# Nanobody swaps against La-related protein 1

The target was a fragment of isoform 2 of La-related protein 1, an RNA-binding protein.

Target sequence: MGSSHHHHHHSQELLKDYIKRQIEYYFSVDNLERDFFLRRKMDADGFLPITLIASFHRVQALTTDISLIFAALKDSKVVEIVDEKVRRREEPEKWPLPP

The site was a largely helical surface mixing aromatic side chains (Tyr26, Phe36, Phe37, Phe56) with polar and charged ones (Asp35, Arg40, Lys41, His57, Arg58). The binder was a 119-residue nanobody, and both chains were numbered sequentially.

Starting nanobody: EVQLVESGGGLVQPGGSLRLSCAASGRTISNYDLGWFRQAPGQEREFVALITGSDGSTDYSDSAKGRFTISRDNAKNTVYLQMNSLKPEDTGVYFCAAQEESISEPAYWGQGTQVTVSS

All structures were modelled, and effects on binding were computed from those models rather than measured.

## CDR3 and CDR2

The first design, Ala97Tyr/Ile103Val in CDR3, was expected to reduce affinity relative to the starting nanobody. Neither molecule could be placed reliably on the target, so contacts offered no explanation.

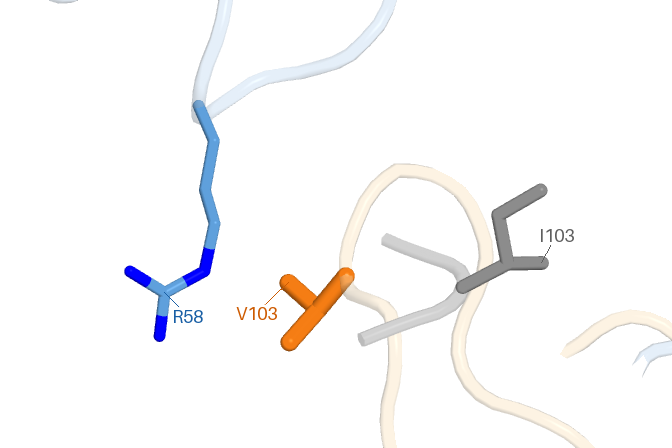
Ile103Val near target Arg58, with the old binder laid onto the new pose, the old side chain gray, the new one orange and target residues blue. Only one of the repeated predictions is pictured each time, with dashes for its possible hydrogen bonds; the discussion ignores those that don't recur across predictions.

Leu50Tyr/Ser104Ile, spanning CDR2 and CDR3, was predicted to destabilize the complex. Both side chains grew bulkier, and the binding mode remained uncertain.

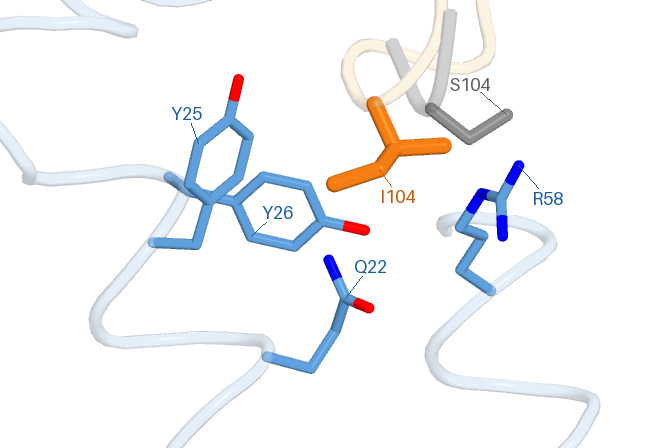
Ser104Ile near target Tyr25, Tyr26 and Arg58, with the old binder laid onto the new pose.

With Ile103Phe, expected affinity was essentially unchanged. Trading a branched hydrocarbon for an aromatic ring did not settle the pose, and the swap was not kept.

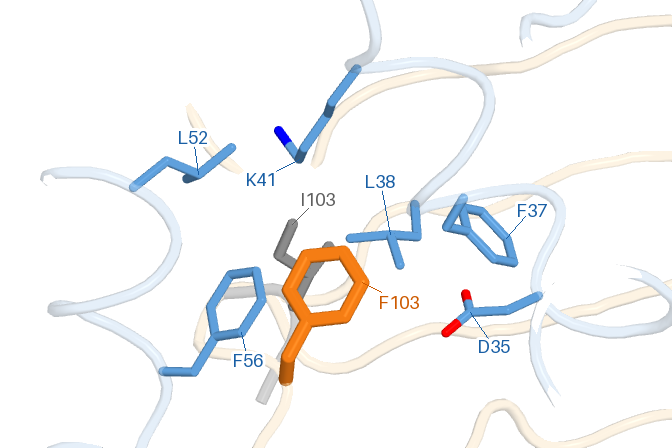
Ile103Phe near target Phe37, Leu38 and Phe56.

Asp59Asn/Glu105Pro was predicted to leave the complex about as stable as before. It removed negative charges from CDR2 and CDR3 without defining an interface, and was set aside.

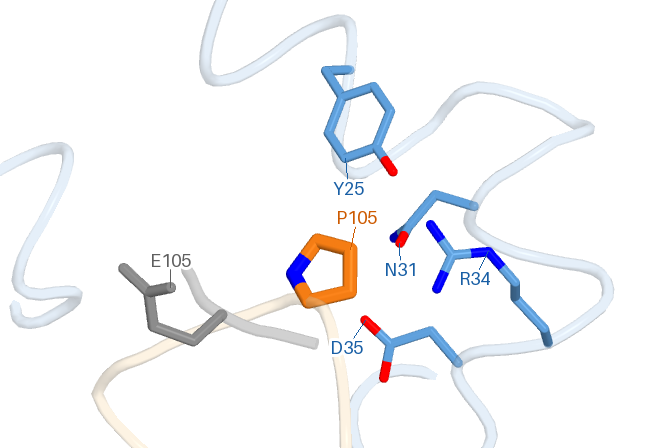
Glu105Pro near target Asn31, Arg34 and Asp35, with the old binder laid onto the new pose.

Ala97Glu was expected to reduce affinity. A charged group may have been hard to accommodate at the base of CDR3, although no dependable contacts supported this reading.

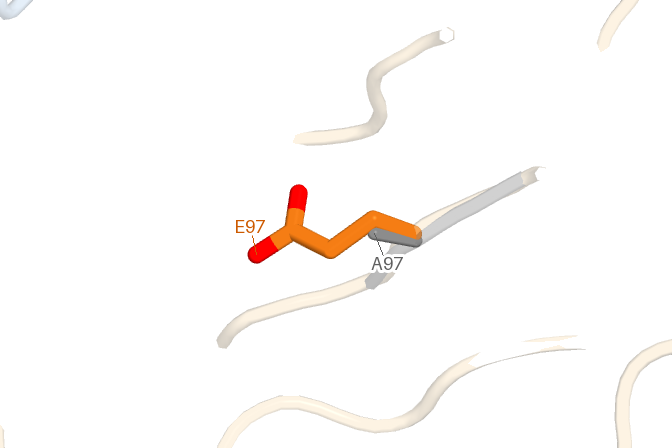
Ala97Glu, with the old binder laid onto the new pose and no target residue close enough to draw.

For Leu50Arg/Gln99Pro, the prediction was a less stable complex. CDR2 gained a charge and CDR3 a backbone constraint, but the docking was too uncertain to implicate either.

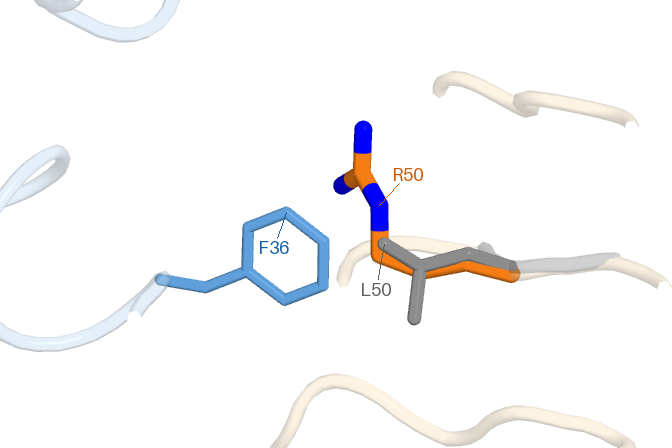
Leu50Arg near target Phe36, with the old binder laid onto the new pose.

## CDR3 from stem to tip

Gln99Gly/Ser102Val was expected to reduce affinity. It removed an amide side chain and replaced a hydroxyl-bearing one with a branched hydrocarbon, leaving the pose unresolved.

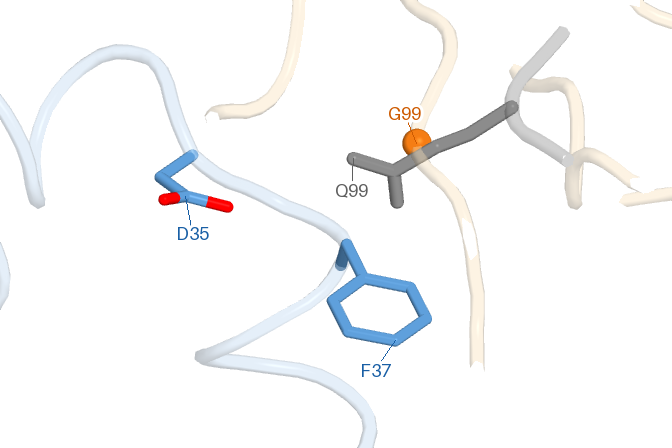
Gln99Gly near target Asp35 and Phe37.

Gln99Tyr was predicted to destabilize the complex. Without trustworthy contacts the cause was unclear, and the starting nanobody remained the best design so far.

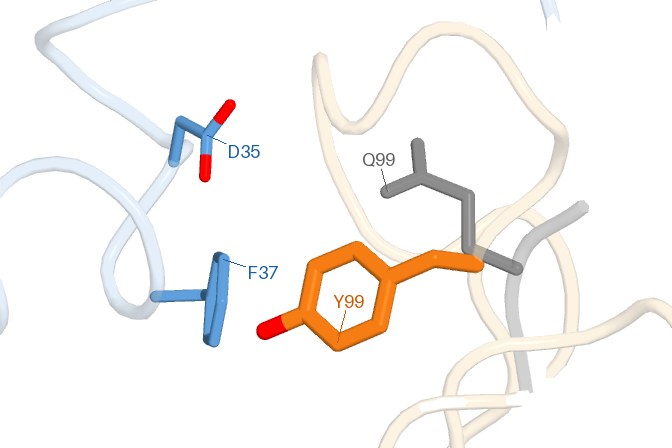
Gln99Tyr near target Asp35 and Phe37, with the old binder laid onto the new pose.

Ser102Gly/Ile103Glu was expected to enhance affinity and became the best design so far. A defined pose emerged, in which binder Gly102 formed a main-chain hydrogen bond with the backbone of target His57. Binder Glu103 lay against the same histidine and hydrogen-bonded to it. A carboxylate plausibly suited this polar, basic patch better than isoleucine, although the swaps were made together.

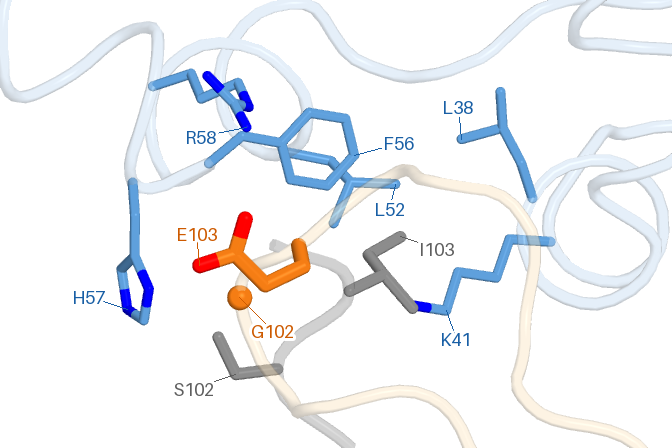
Ser102Gly/Ile103Glu near target Phe56, His57 and Arg58.

Gly35Trp/Gly102Leu was predicted to destabilize the complex severely. Binder Gly35, in CDR1, had only grazed target Phe37, while Gly102 had paired with the His57 backbone. With large side chains at both positions the pose was no longer credible, possibly through crowding at either one.

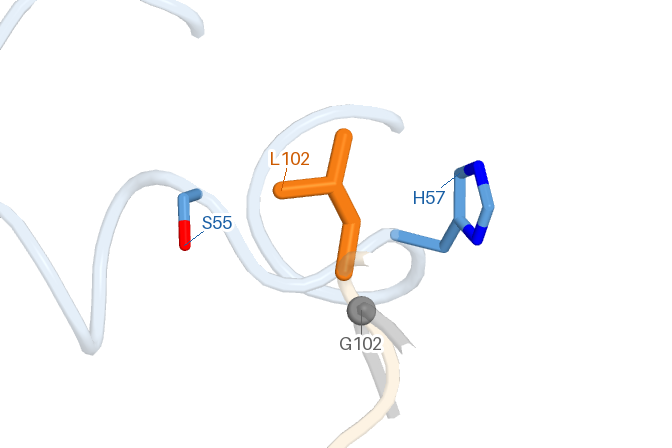
Gly102Leu near target Ser55 and His57.

Gly102Ser, which restored the original serine, was expected to reduce affinity. The backbone bond to target His57 survived, but binder Glu103 lost its hydrogen bond to that residue and binder Pro106 left target Arg34. This single swap suggested that glycine's small size or backbone freedom helped position the rest of the loop.

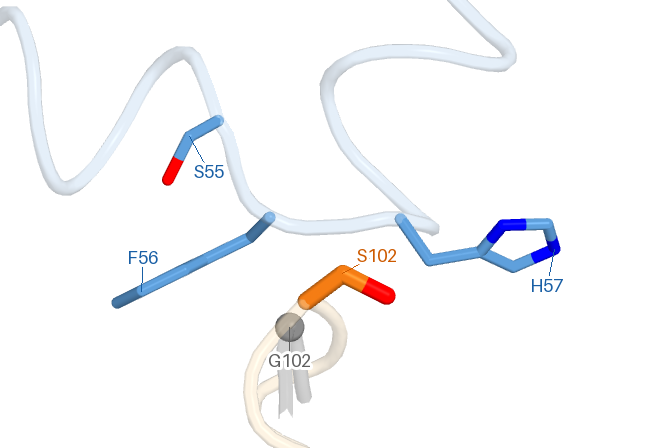
Gly102Ser near target Ser55, Phe56 and His57.

## The flanks of CDR3

A large drop in affinity was expected for Ala97Phe/Glu105Asn. Binder Ala97 had rested against target Phe37, and binder Glu105 had formed a salt bridge with target Arg58. Afterwards no reliable pose remained. Either swap could have been responsible, but every larger residue tried at position 97 had appeared in a poorer design, consistent with limited room there.

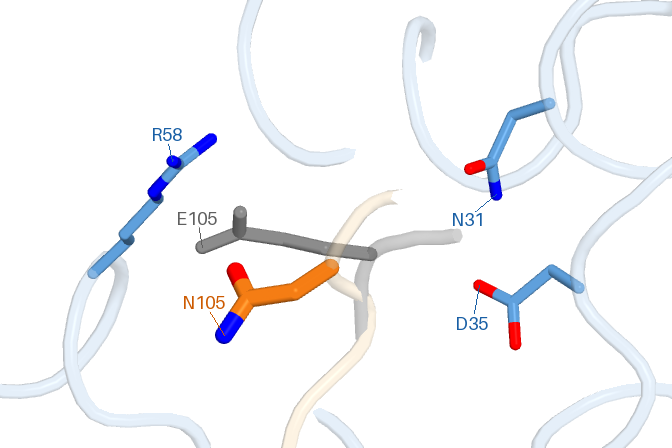
Glu105Asn near target Asn31, Asp35 and Arg58.

Ala107Pro was predicted to stabilize the complex greatly and was carried forward. Like the alanine, the proline sat against target Phe37, and the binder's own framework Phe37 now also met that ring. Proline offers a broader nonpolar surface to an aromatic face and restricts the backbone, so better packing and a stiffer CDR3 were both plausible explanations.

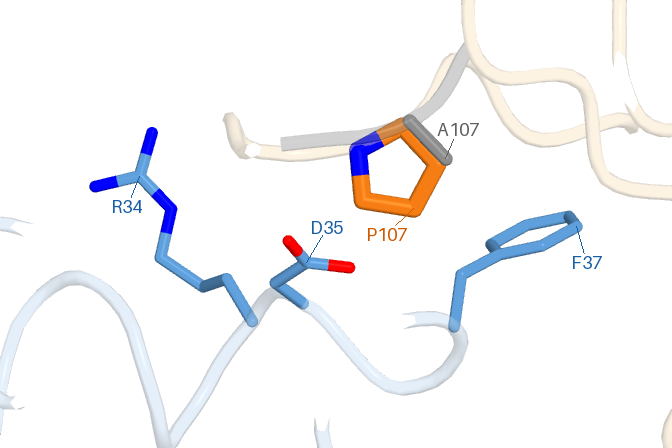
Ala107Pro near target Arg34, Asp35 and Phe37.

## The loops facing the target's basic residues

Gly102Asp/Glu103Ala was expected to reduce affinity sharply. Binder Asp102 touched target Phe56 and His57 and hydrogen-bonded to the latter, but the backbone pairing disappeared. Binder Ala103 contacted Phe56, whereas the glutamate had engaged His57 and, in the best design so far, formed a salt bridge with target Arg58.

Although binder Pro107 gained contact with target Arg34 and Asp35, binder Ser104 lost its hydrogen bonds to target Asn31 and Asp35, and binder Tyr60 lost its backbone bond to target Arg40. Moving the negative charge by one position apparently could not reproduce the earlier arrangement.

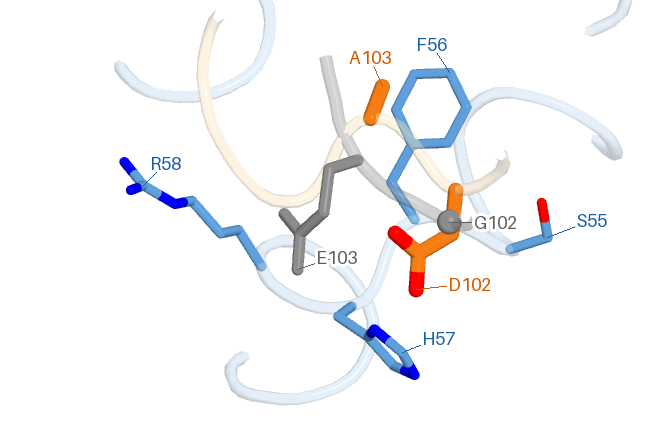
Gly102Asp/Glu103Ala near target Phe56, His57 and Arg58.

Strong destabilization of the complex was predicted for Leu34Gln/Asp59Asn. In CDR1, the faint contact of Leu34 with target Phe37 gave way to no lasting contact. In CDR2, the salt bridge from Asp59 to target Arg40 dwindled to a marginal touch.

The nanobody also shifted: its framework Phe37, Arg45 and Phe47 left target Phe37, Phe36 and Arg40, respectively, while its Phe47 reached target Leu97 and its Leu50 met Arg40. The lost charge pair was a plausible cause, but a polar residue at the usually buried position 34 could also have contributed.

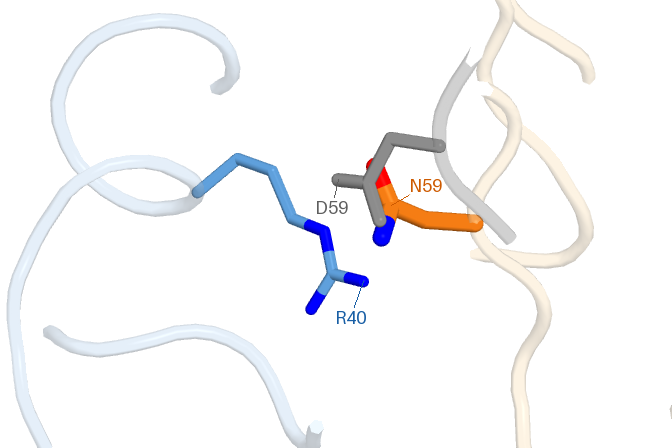
Asp59Asn near target Arg40.

Gly102Tyr/Glu103Gln was expected to reduce affinity substantially. Binder Tyr102 kept the backbone bond to target His57 and added packing against it. Binder Gln103 retained the His57 contacts but, being neutral, could not form the salt bridge with target Arg58.

Binder Ser104 lost its bonds to target Asn31 and Asp35, and binder Glu105 its backbone bond to Asp35. New contacts from binder Phe47 to target Leu97 and binder Pro107 to Asp35 apparently did not compensate. Holding His57 thus seemed insufficient, although the effects of added bulk and lost charge could not be separated.

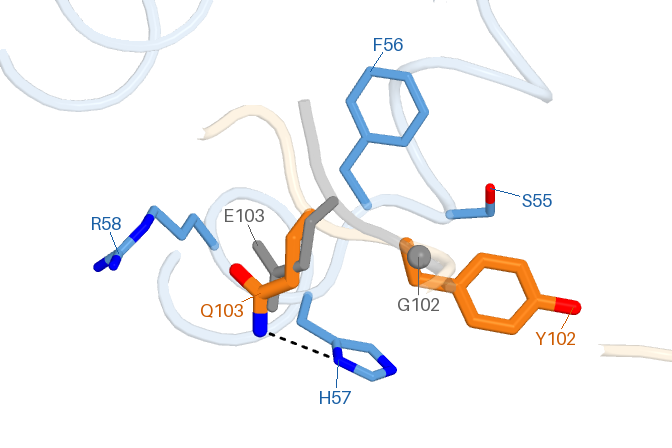
Gly102Tyr/Glu103Gln near target Phe56, His57 and Arg58.

Asp33Glu/Ser104Pro was predicted to stabilize the complex and was retained. In CDR1, Glu33 preserved the aspartate's contact with target Phe37 and added a salt bridge to target Lys41, presumably through its longer reach. Binder Pro104 gave up the serine's hydrogen bonds to target Asn31 and Asp35, but kept packing against target Tyr26 and Phe56 and added Leu38, a nonpolar cluster suited to its ring.

The pair came out ahead even though binder Leu50 left target Phe37 and binder Glu105 lost its salt bridge with target Arg58. Neither swap was tested alone.

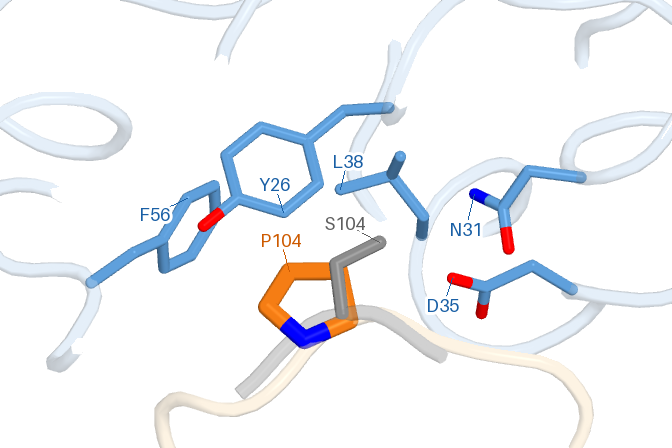
Ser104Pro near target Tyr26, Leu38 and Phe56.

## The assembled interface

The best design overall carried Asp33Glu/Ser102Gly/Ile103Glu/Ser104Pro/Ala107Pro. It had a confidently modelled interface and was expected to have far higher affinity than the starting nanobody.

Final nanobody: EVQLVESGGGLVQPGGSLRLSCAASGRTISNYELGWFRQAPGQEREFVALITGSDGSTDYSDSAKGRFTISRDNAKNTVYLQMNSLKPEDTGVYFCAAQEEGEPEPPYWGQGTQVTVSS

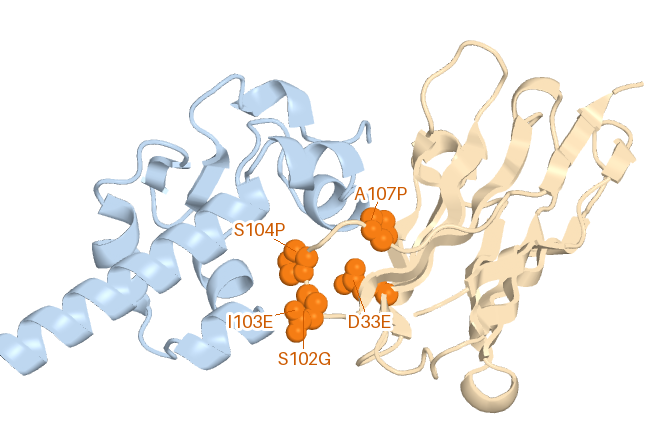
The final complex, with the target pale blue, the binder pale orange and side chains that differ from the start as orange spheres.

The predictions favored compact nonpolar side chains against the target's aromatic residues: binder Ala97 and Pro107 on target Phe37, and binder Pro104 against Tyr26, Leu38 and Phe56. Binder Gln99 also covered target Phe37 while hydrogen-bonding to Asp35, and framework Phe37, Arg45 and Trp109 surrounded target Phe36. Around this core, the favored design placed acids opposite the target's bases: binder Glu33 at Lys41, Asp59 at Arg40, and Glu103 at His57 and Arg58. Glycine was preferred at binder position 102, where the backbone paired with target His57.

The predictions argued against any side chain at binder position 102, a larger residue at 97, or replacement of Gln99. Once the pose was established, they also disfavored designs that neutralized Asp59, Glu103 or Glu105, although each of those swaps came with another.